The starting design is a nanobody of 122 residues, directed against 3-hydroxylacyl-ACP dehydratase from Rhodoferax.

Target sequence: MTIDRAWIQRHIPHQGTMCLLEVVKQWDDTSIQCLAHNHVALDNPLRNTHGLPISAGIEYAAQAMAVHGALLAPVDQLPEVGYLTSVRNVQWWTPRLDNVGAEITIQATRISGNEVSLLYEFSVLCHERLLLRGRAGVMVKPPASPQNLLAPLA

Starting nanobody sequence: QVQLQESGGGLVQAGGSLRLSCAVSGSSVSSNLMGWYRQAPGKQREFVASIFGLLGPAYRDSVKGRFTISRDNAKNTVYLQMNSLKPEDTAVYYCNAIDFGGEEGGTEQDYWGQGTQVTVSS

The two are predicted to dock like this:
Amino acid sequence: MTIDRAWIQRHIPHQGTMCLLEVVKQWDDTSIQCLAHNHVALDNPLRNTHGLPISAGIEYAAQAMAVHGALLAPVDQLPEVGYLTSVRNVQWWTPRLDNVGAEITIQATRISGNEVSLLYEFSVLCHERLLLRGRAGVMVKPPASPQNLLAPLA
Amino acid sequence: QVQLQESGGGLVQAGGSLRLSCAVSGSSVSSNLMGWYRQAPGKQREFVASIFGLLGPAYRDSVKGRFTISRDNAKNTVYLQMNSLKPEDTAVYYCNAIDFGGEEGGTEQDYWGQGTQVTVSS
Repeated sequence: MTIDRAWIQRHIPHQGTMCLLEVVKQWDDTSIQCLAHNHVALDNPLRNTHGLPISAGIEYAAQAMAVHGALLAPVDQLPEVGYLTSVRNVQWWTPRLDNVGAEITIQATRISGNEVSLLYEFSVLCHERLLLRGRAGVMVKPPASPQNLLAPLA
Repeated sequence: QVQLQESGGGLVQAGGSLRLSCAVSGSSVSSNLMGWYRQAPGKQREFVASIFGLLGPAYRDSVKGRFTISRDNAKNTVYLQMNSLKPEDTAVYYCNAIDFGGEEGGTEQDYWGQGTQVTVSS
């Protein structure tokens, strides 16, 4: 089964240009690899006057973690949305994502956790070029209300 | 130089409300992981709430439904609306920014405000 953009939009709350991931290339119980192409798009919602900053890569990673949670969830359950609680040990090798190439790869691997919180390592690459890596803490319990999942920016 | 300035703390009766503000200079709240932490005397600093990018905010379980984090990108300011306050919410509240604007090959920079005291009387 192909885990494409249509599937992703049904299982995480991000729609339209807010959905950053194009397809899940592969995944297992601990890891996920996704592809994206919209880092070069002028309508990317994370873009600023200087292009798409490398910090946008963390959003790509967070969405990949959310998709991973949805893939691991029981089939009759609403997707669990991961709440990003921390980001640490972040390193980057380019200031921008919009000029690195036509396709980026997002990888995320669970390295520890329990029923309520998980720790992932993540990376963003173009081909074999590592652009960004870090660790993210994610809260996995369902939110108290749908508004917490879709809170508007500002 | 990145600077975070908290305001809005004070003394309030249980059940009351306060809104904390964190004005940021030298960095953009829209590209940072912004958070609120609190520390009561003799206790470890603990997470309260965070907001990042397009994601919904995260909250400590004990404050869900009572506290709301938000940001105003135009004012470069983050807020914590605290409703239905309880004596156990008494603490110094700190604004935190994790900034990713450093040099290539660098790492994230972690910035903290000076804190604002919140005291909830029973």

Residues are numbered sequentially along each chain, not by an antibody scheme. The nanobody's CDR2 loop lies against a target helix, around Ile58 and Glu59, and against the strand bearing Tyr83 and Leu84. CDR3 follows the target's chain from Val87 to Pro95, mixing nonpolar contacts with backbone hydrogen bonds. All structures here are computed, and every change in binding is a prediction that no measurement has confirmed.

Each step makes one substitution in the nanobody and compares it with the baseline, the best design so far. The first puts tryptophan in place of Glu108 in CDR3, and predicted binding is much weaker. The glutamate lies against the target's Val90 and hydrogen-bonds to the backbone of Asn89 and Val90. The variant cannot be placed reliably on the target, so its contacts are unknown, but a bulky indole is probably a poor replacement for a flexible polar group beside exposed backbone.

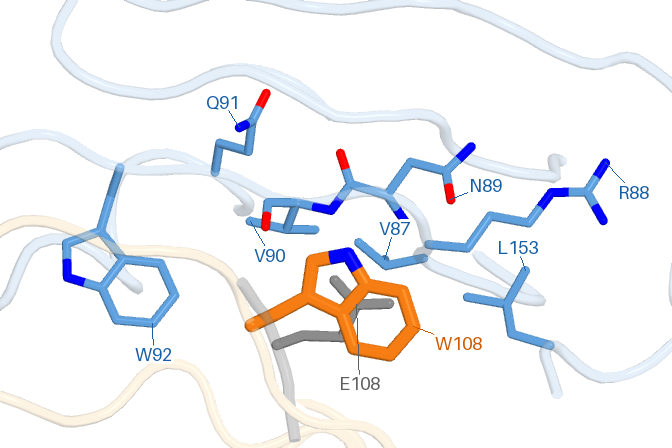
Tryptophan in place of Glu108 near the target's Asn89, Val90 and Trp92, with the old side chain gray, the new one orange and target residues blue. The close-ups each come from a single predicted structure, whose polar contacts are dashed; the text follows the consensus of the predictions, so the two can differ.

With tryptophan in place of Phe52 in CDR2, predicted affinity decreases. The phenyl ring rests on the target's Ile58 and Leu84, a nonpolar patch between helix and strand. The variant's position is again uncertain, though the larger ring may simply not fit there.

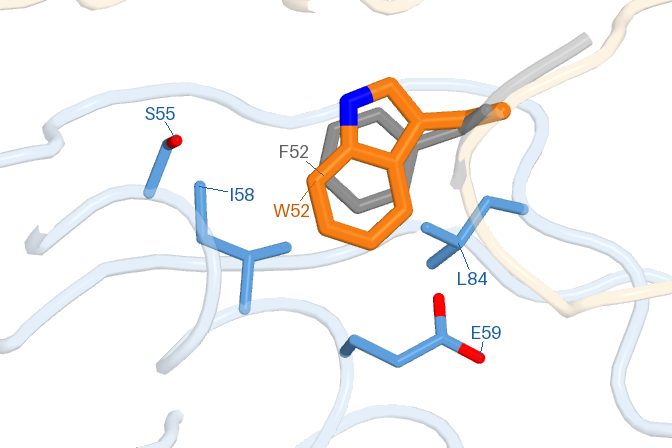
Tryptophan in place of Phe52, with the target's Ile58, Glu59 and Leu84.

Glutamate in place of Phe100 in CDR3 brings a large predicted loss. The phenylalanine nestles among the target's Ser55, Ile58, Val87, Val90 and Trp92. No dependable model of the variant complex emerges, but a carboxylate in this mostly hydrophobic site would have to shed water with little in return.

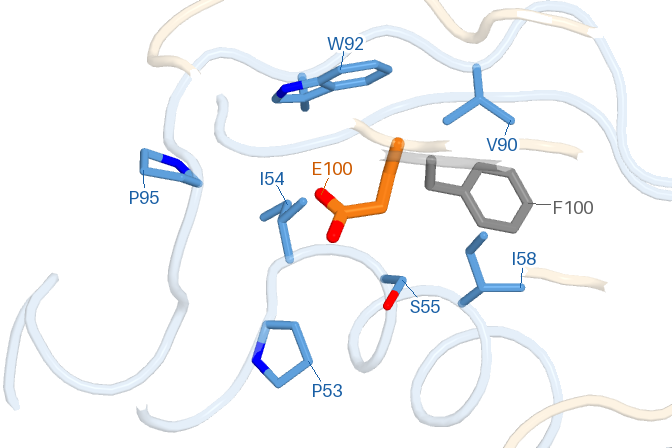
Glutamate in place of Phe100, with the target's Ser55, Ile58, Val90 and Trp92.

Threonine in place of Ser31 in CDR1 is expected to enhance affinity. Serine only grazes the target's Ser55, while threonine also brushes Pro53. Its extra methyl group may add a little nonpolar contact, but such light touches hardly explain the gain, especially as the nanobody's Thr107 loses its hydrogen bond to the target's Val90 backbone. Thr31 joins the baseline.

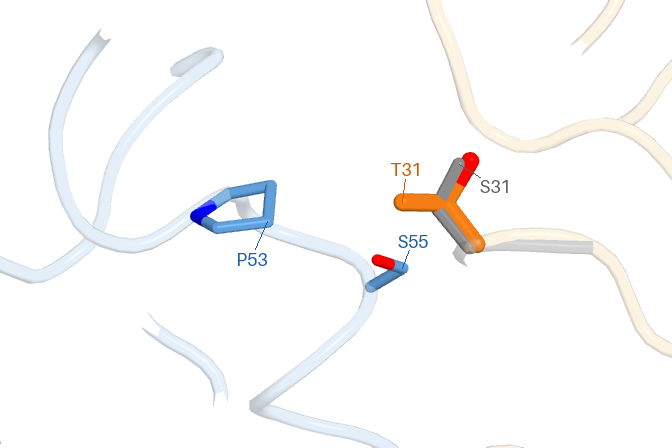
Threonine in place of Ser31, with the target's Pro53 and Ser55.

The next step tries glutamate in place of Phe52, and predicted affinity falls sharply. In this baseline the ring touches the target's Ser55 and Glu59 as well as Ile58 and Leu84. The variant has no trustworthy placement, but it would remove nonpolar surface and bring a negative charge near Glu59. Taken with the tryptophan result, this suggests that both size and hydrophobicity matter here.

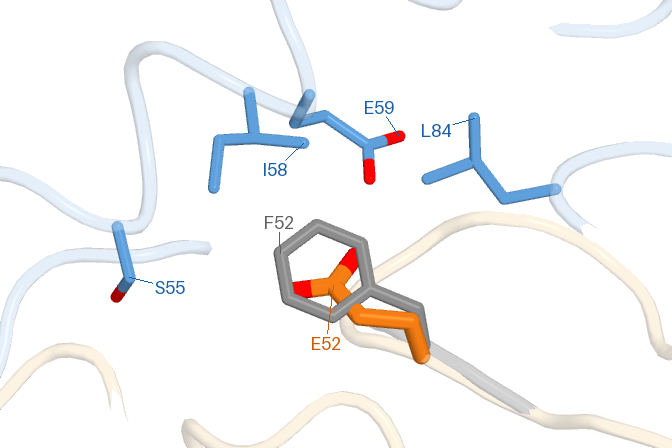
Glutamate in place of Phe52, laid onto the earlier design's pose, with the target's Ser55, Ile58, Glu59 and Leu84.

Aspartate in place of Glu108 is expected to reduce affinity greatly. It keeps the contact and hydrogen bonds with the target's Val90, but no longer touches Arg88 or bonds to the Asn89 backbone. Farther off, the nanobody's Leu54 loses its packing against the target's Glu59. The charge is unchanged and the side chain is just one methylene shorter, so the position seems to need glutamate's reach as well as its polarity.

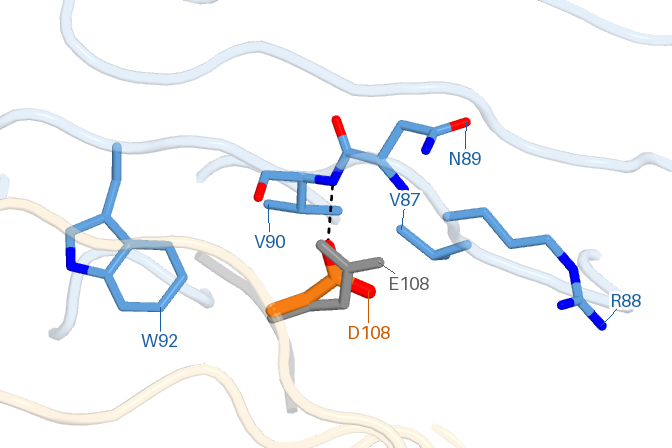
Aspartate in place of Glu108, with the target's Arg88, Asn89 and Val90.

Proline in place of Gly105 in CDR3 leaves predicted binding about the same. Glycine skims the target's Trp92 and Trp93, whereas the proline ring settles against Trp93. Meanwhile the nanobody's Glu103 loses a backbone hydrogen bond to Trp92, and the two effects may cancel. The baseline keeps glycine.

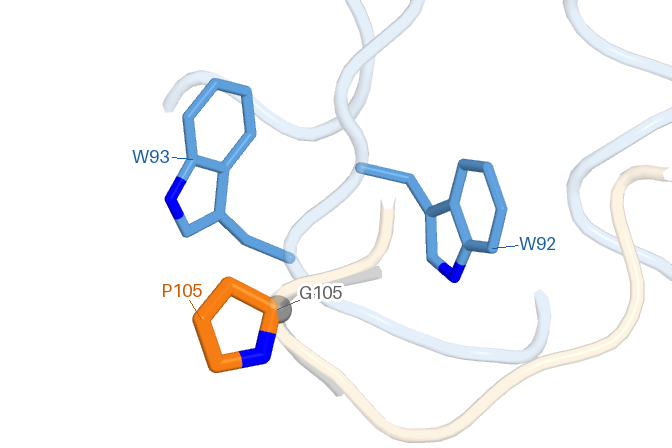
Proline in place of Gly105, with the target's Trp92 and Trp93.

Predicted binding is weaker with phenylalanine in place of Ser50 in CDR2. The serine hydroxyl hydrogen-bonds to the backbone of the target's Leu84, and the ring trades that bond for nonpolar contact with the same residue. It also appears to crowd its neighbors: the nanobody's Leu33, Phe52 and Leu54 lose their packing against the target's Ser86, Leu84 and Glu59, respectively.

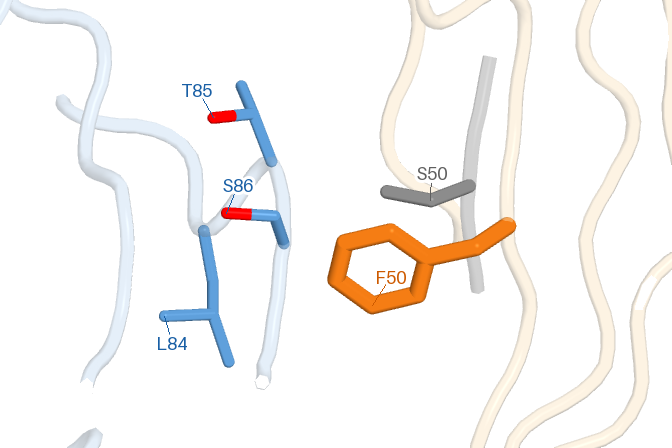
Phenylalanine in place of Ser50, with the target's Leu84, Thr85 and Ser86.

Aspartate in place of Thr31 gives a predicted loss. Both side chains make only glancing contact with the target's Pro53 and Ser55, so the contacts offer no explanation. One possibility, consistent with threonine's advantage over serine, is that this edge prefers a little nonpolar surface to a charge.

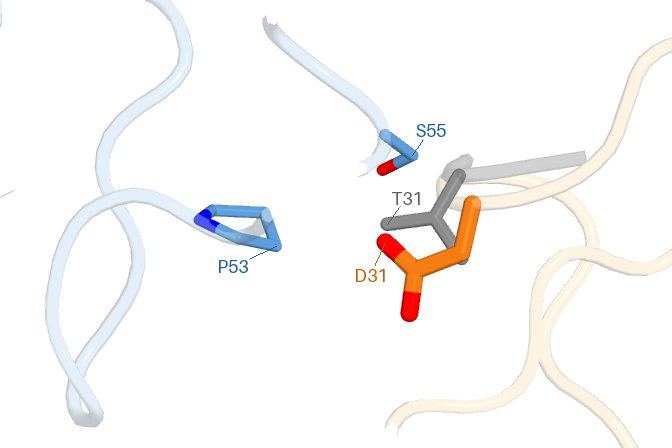
Aspartate in place of Thr31, with the target's Pro53 and Ser55.

With tyrosine in place of Gly53 in CDR2, predicted affinity increases. Glycine scarcely reaches the target's Leu46 and Glu59. Tyrosine lies against both, extends to Ser55 and Ala56, and hydrogen-bonds to Ser55. It probably fills vacant space beside the helix, where a ring with a polar tip suits the mixed surface. Other contacts shift in both directions: the nanobody's Thr107 regains its bond to the target's Val90, for example, while Leu54 leaves the target's Pro45. Tyr53 is carried forward with Thr31.

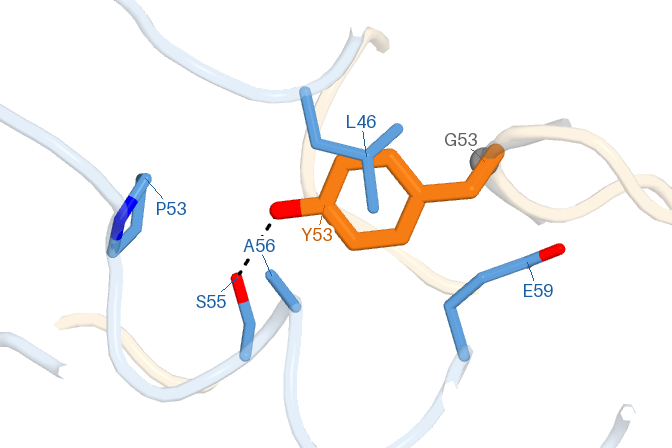
Tyrosine in place of Gly53, with the target's Leu46, Ser55, Ala56 and Glu59.

Aspartate in place of Tyr59 in CDR2 is expected to reduce affinity. The tyrosine has only marginal contact with the target's Met139, and the aspartate makes a backbone hydrogen bond to the target's Tyr83. In CDR3, Glu108 gains packing against the target's Val90, but Glu104 pulls away from Thr94 and Pro95. The local contacts do not account for the loss, and a new hydrogen bond is evidently no guarantee of improvement.

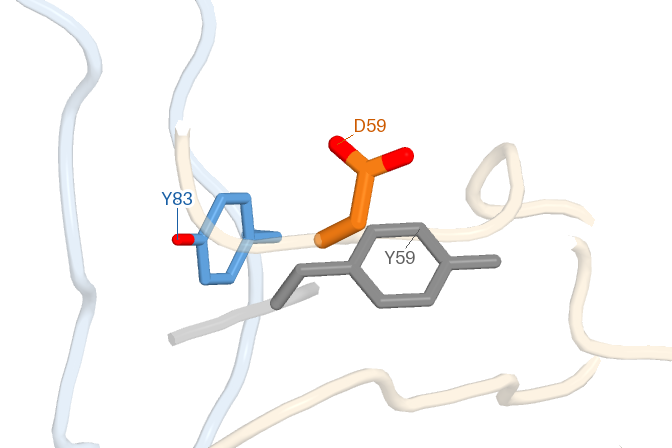
Aspartate in place of Tyr59, with the target's Tyr83.

For isoleucine in place of Leu55 in CDR2, predicted binding is far weaker. Both isomers touch the target's Glu59, Ala62 and Leu84, so the partners alone do not explain a loss this large. Isoleucine branches closer to the backbone, which may disturb the loop's fit. Consistent with this, the nanobody's Phe52 loses the target's Glu59 and framework Phe47 loses Met139, although new contacts form elsewhere.

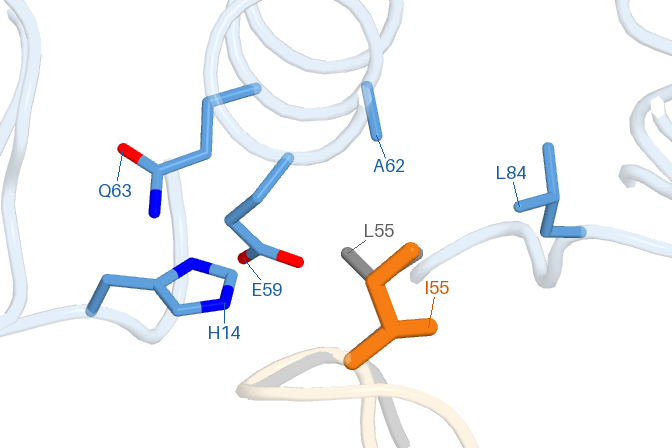
Isoleucine in place of Leu55, with the target's Glu59, Ala62 and Leu84.

Aspartate in place of Glu104 in CDR3 lowers predicted affinity. The glutamate lies along the target's Trp93, Thr94 and Pro95, whereas aspartate makes only a main-chain hydrogen bond with Thr94. The loop's bonding rearranges too: Gly102 and Gly105 release the target's Trp92, Gly106 takes it up, and Thr107 releases Val90. The shorter side chain probably offers too little surface to rest on this stretch.

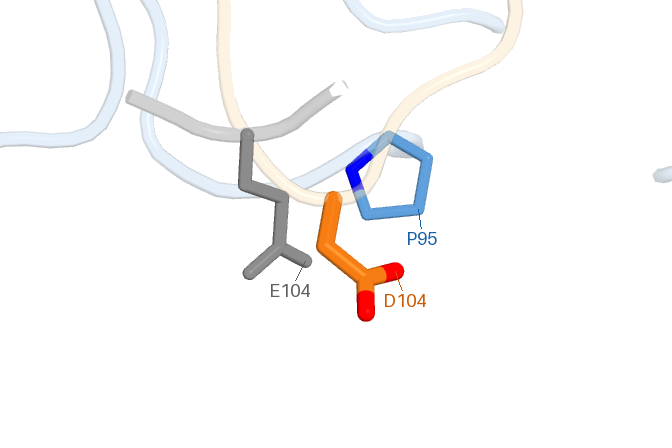
Aspartate in place of Glu104, with the old nanobody laid onto the new pose and the target's Pro95 shown.

Leucine in place of Gly56 in CDR2 yields a predicted gain. Where glycine only brushes the target's Tyr83, leucine fits against both that residue and Pro13, plausibly covering nonpolar surface that was left unused. In CDR3, Gly106 replaces Gly102 in bonding to the target's Trp92, Glu108 settles against Val90, and Glu104 leaves Trp93 and Thr94, so that last packing appears dispensable in this setting. Leu56 enters the baseline.

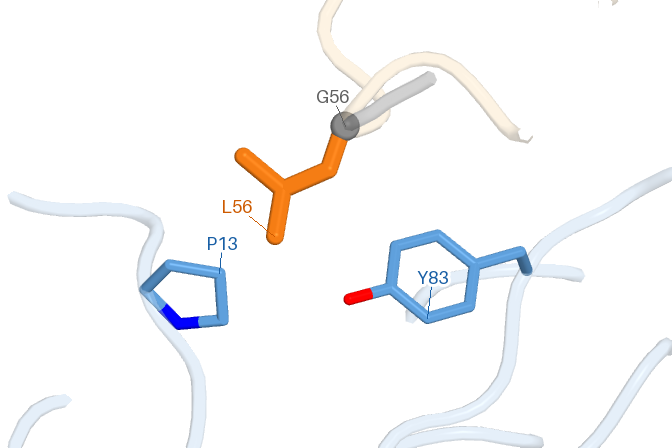
Leucine in place of Gly56, with the target's Pro13 and Tyr83.

With aspartate in place of Ile98 in CDR3, predicted affinity is essentially unchanged. Isoleucine lightly touches the target's Val87 and Arg88, and aspartate grazes only Val87, forming no salt bridge with the arginine. The nanobody's Asp110 loses its own salt bridge to Arg88, and Glu108 loses contact there too. New contacts from Gly105 to the target's Trp92 and from Thr107 to Gln91 may compensate. Ile98 stays.

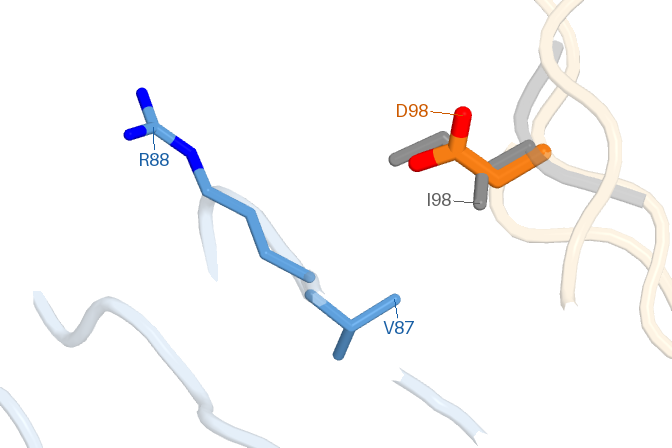
Aspartate in place of Ile98, with the target's Val87 and Arg88.

The best design overall therefore carries Thr31, Tyr53 and Leu56. Its predicted binding is much stronger than that of the starting design, and its interface is modelled with confidence.

Final nanobody sequence: QVQLQESGGGLVQAGGSLRLSCAVSGSSVSTNLMGWYRQAPGKQREFVASIFYLLLPAYRDSVKGRFTISRDNAKNTVYLQMNSLKPEDTAVYYCNAIDFGGEEGGTEQDYWGQGTQVTVSS

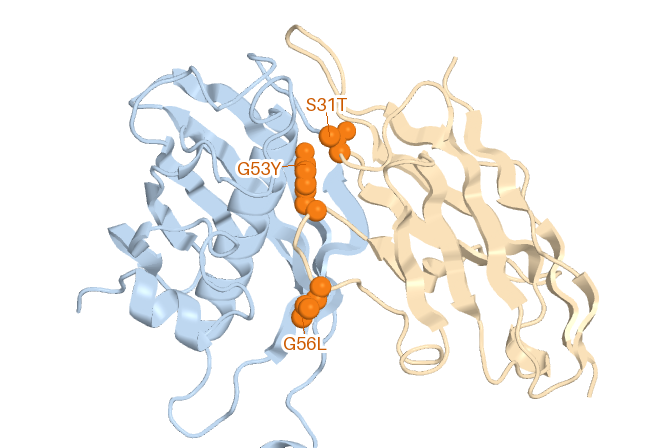
The final complex, with the target pale blue, the nanobody pale orange and the side chains that differ from the start as orange spheres.

Against this target, the predictions favor a hydrophobic core of closely fitted side chains. The nanobody's Phe52 covers the target's Ile58 and Leu84, Phe100 sits among Ile58, Val87, Val90 and Trp92, and Leu55 meets Ala62 and Leu84. Around that core they favor filling open space, with tyrosine at nanobody position 53 beside the target's Leu46 and Ser55, leucine at 56 against Pro13 and Tyr83, and, for less clear reasons, threonine at 31.

Along the target's exposed backbone, they favor polar side chains of the right length: the nanobody's small Ser50 for Leu84, and its longer Glu108 for Asn89 and Val90. They also prefer to keep Tyr59 and Glu104 over aspartate, while positions 98 and 105 tolerate the substitutions tried. The changes to avoid are negative charge at 31, 52 or 100, added bulk at 50, 52 or 108, and even the seemingly conservative exchanges of Leu55 for isoleucine and Glu108 for aspartate.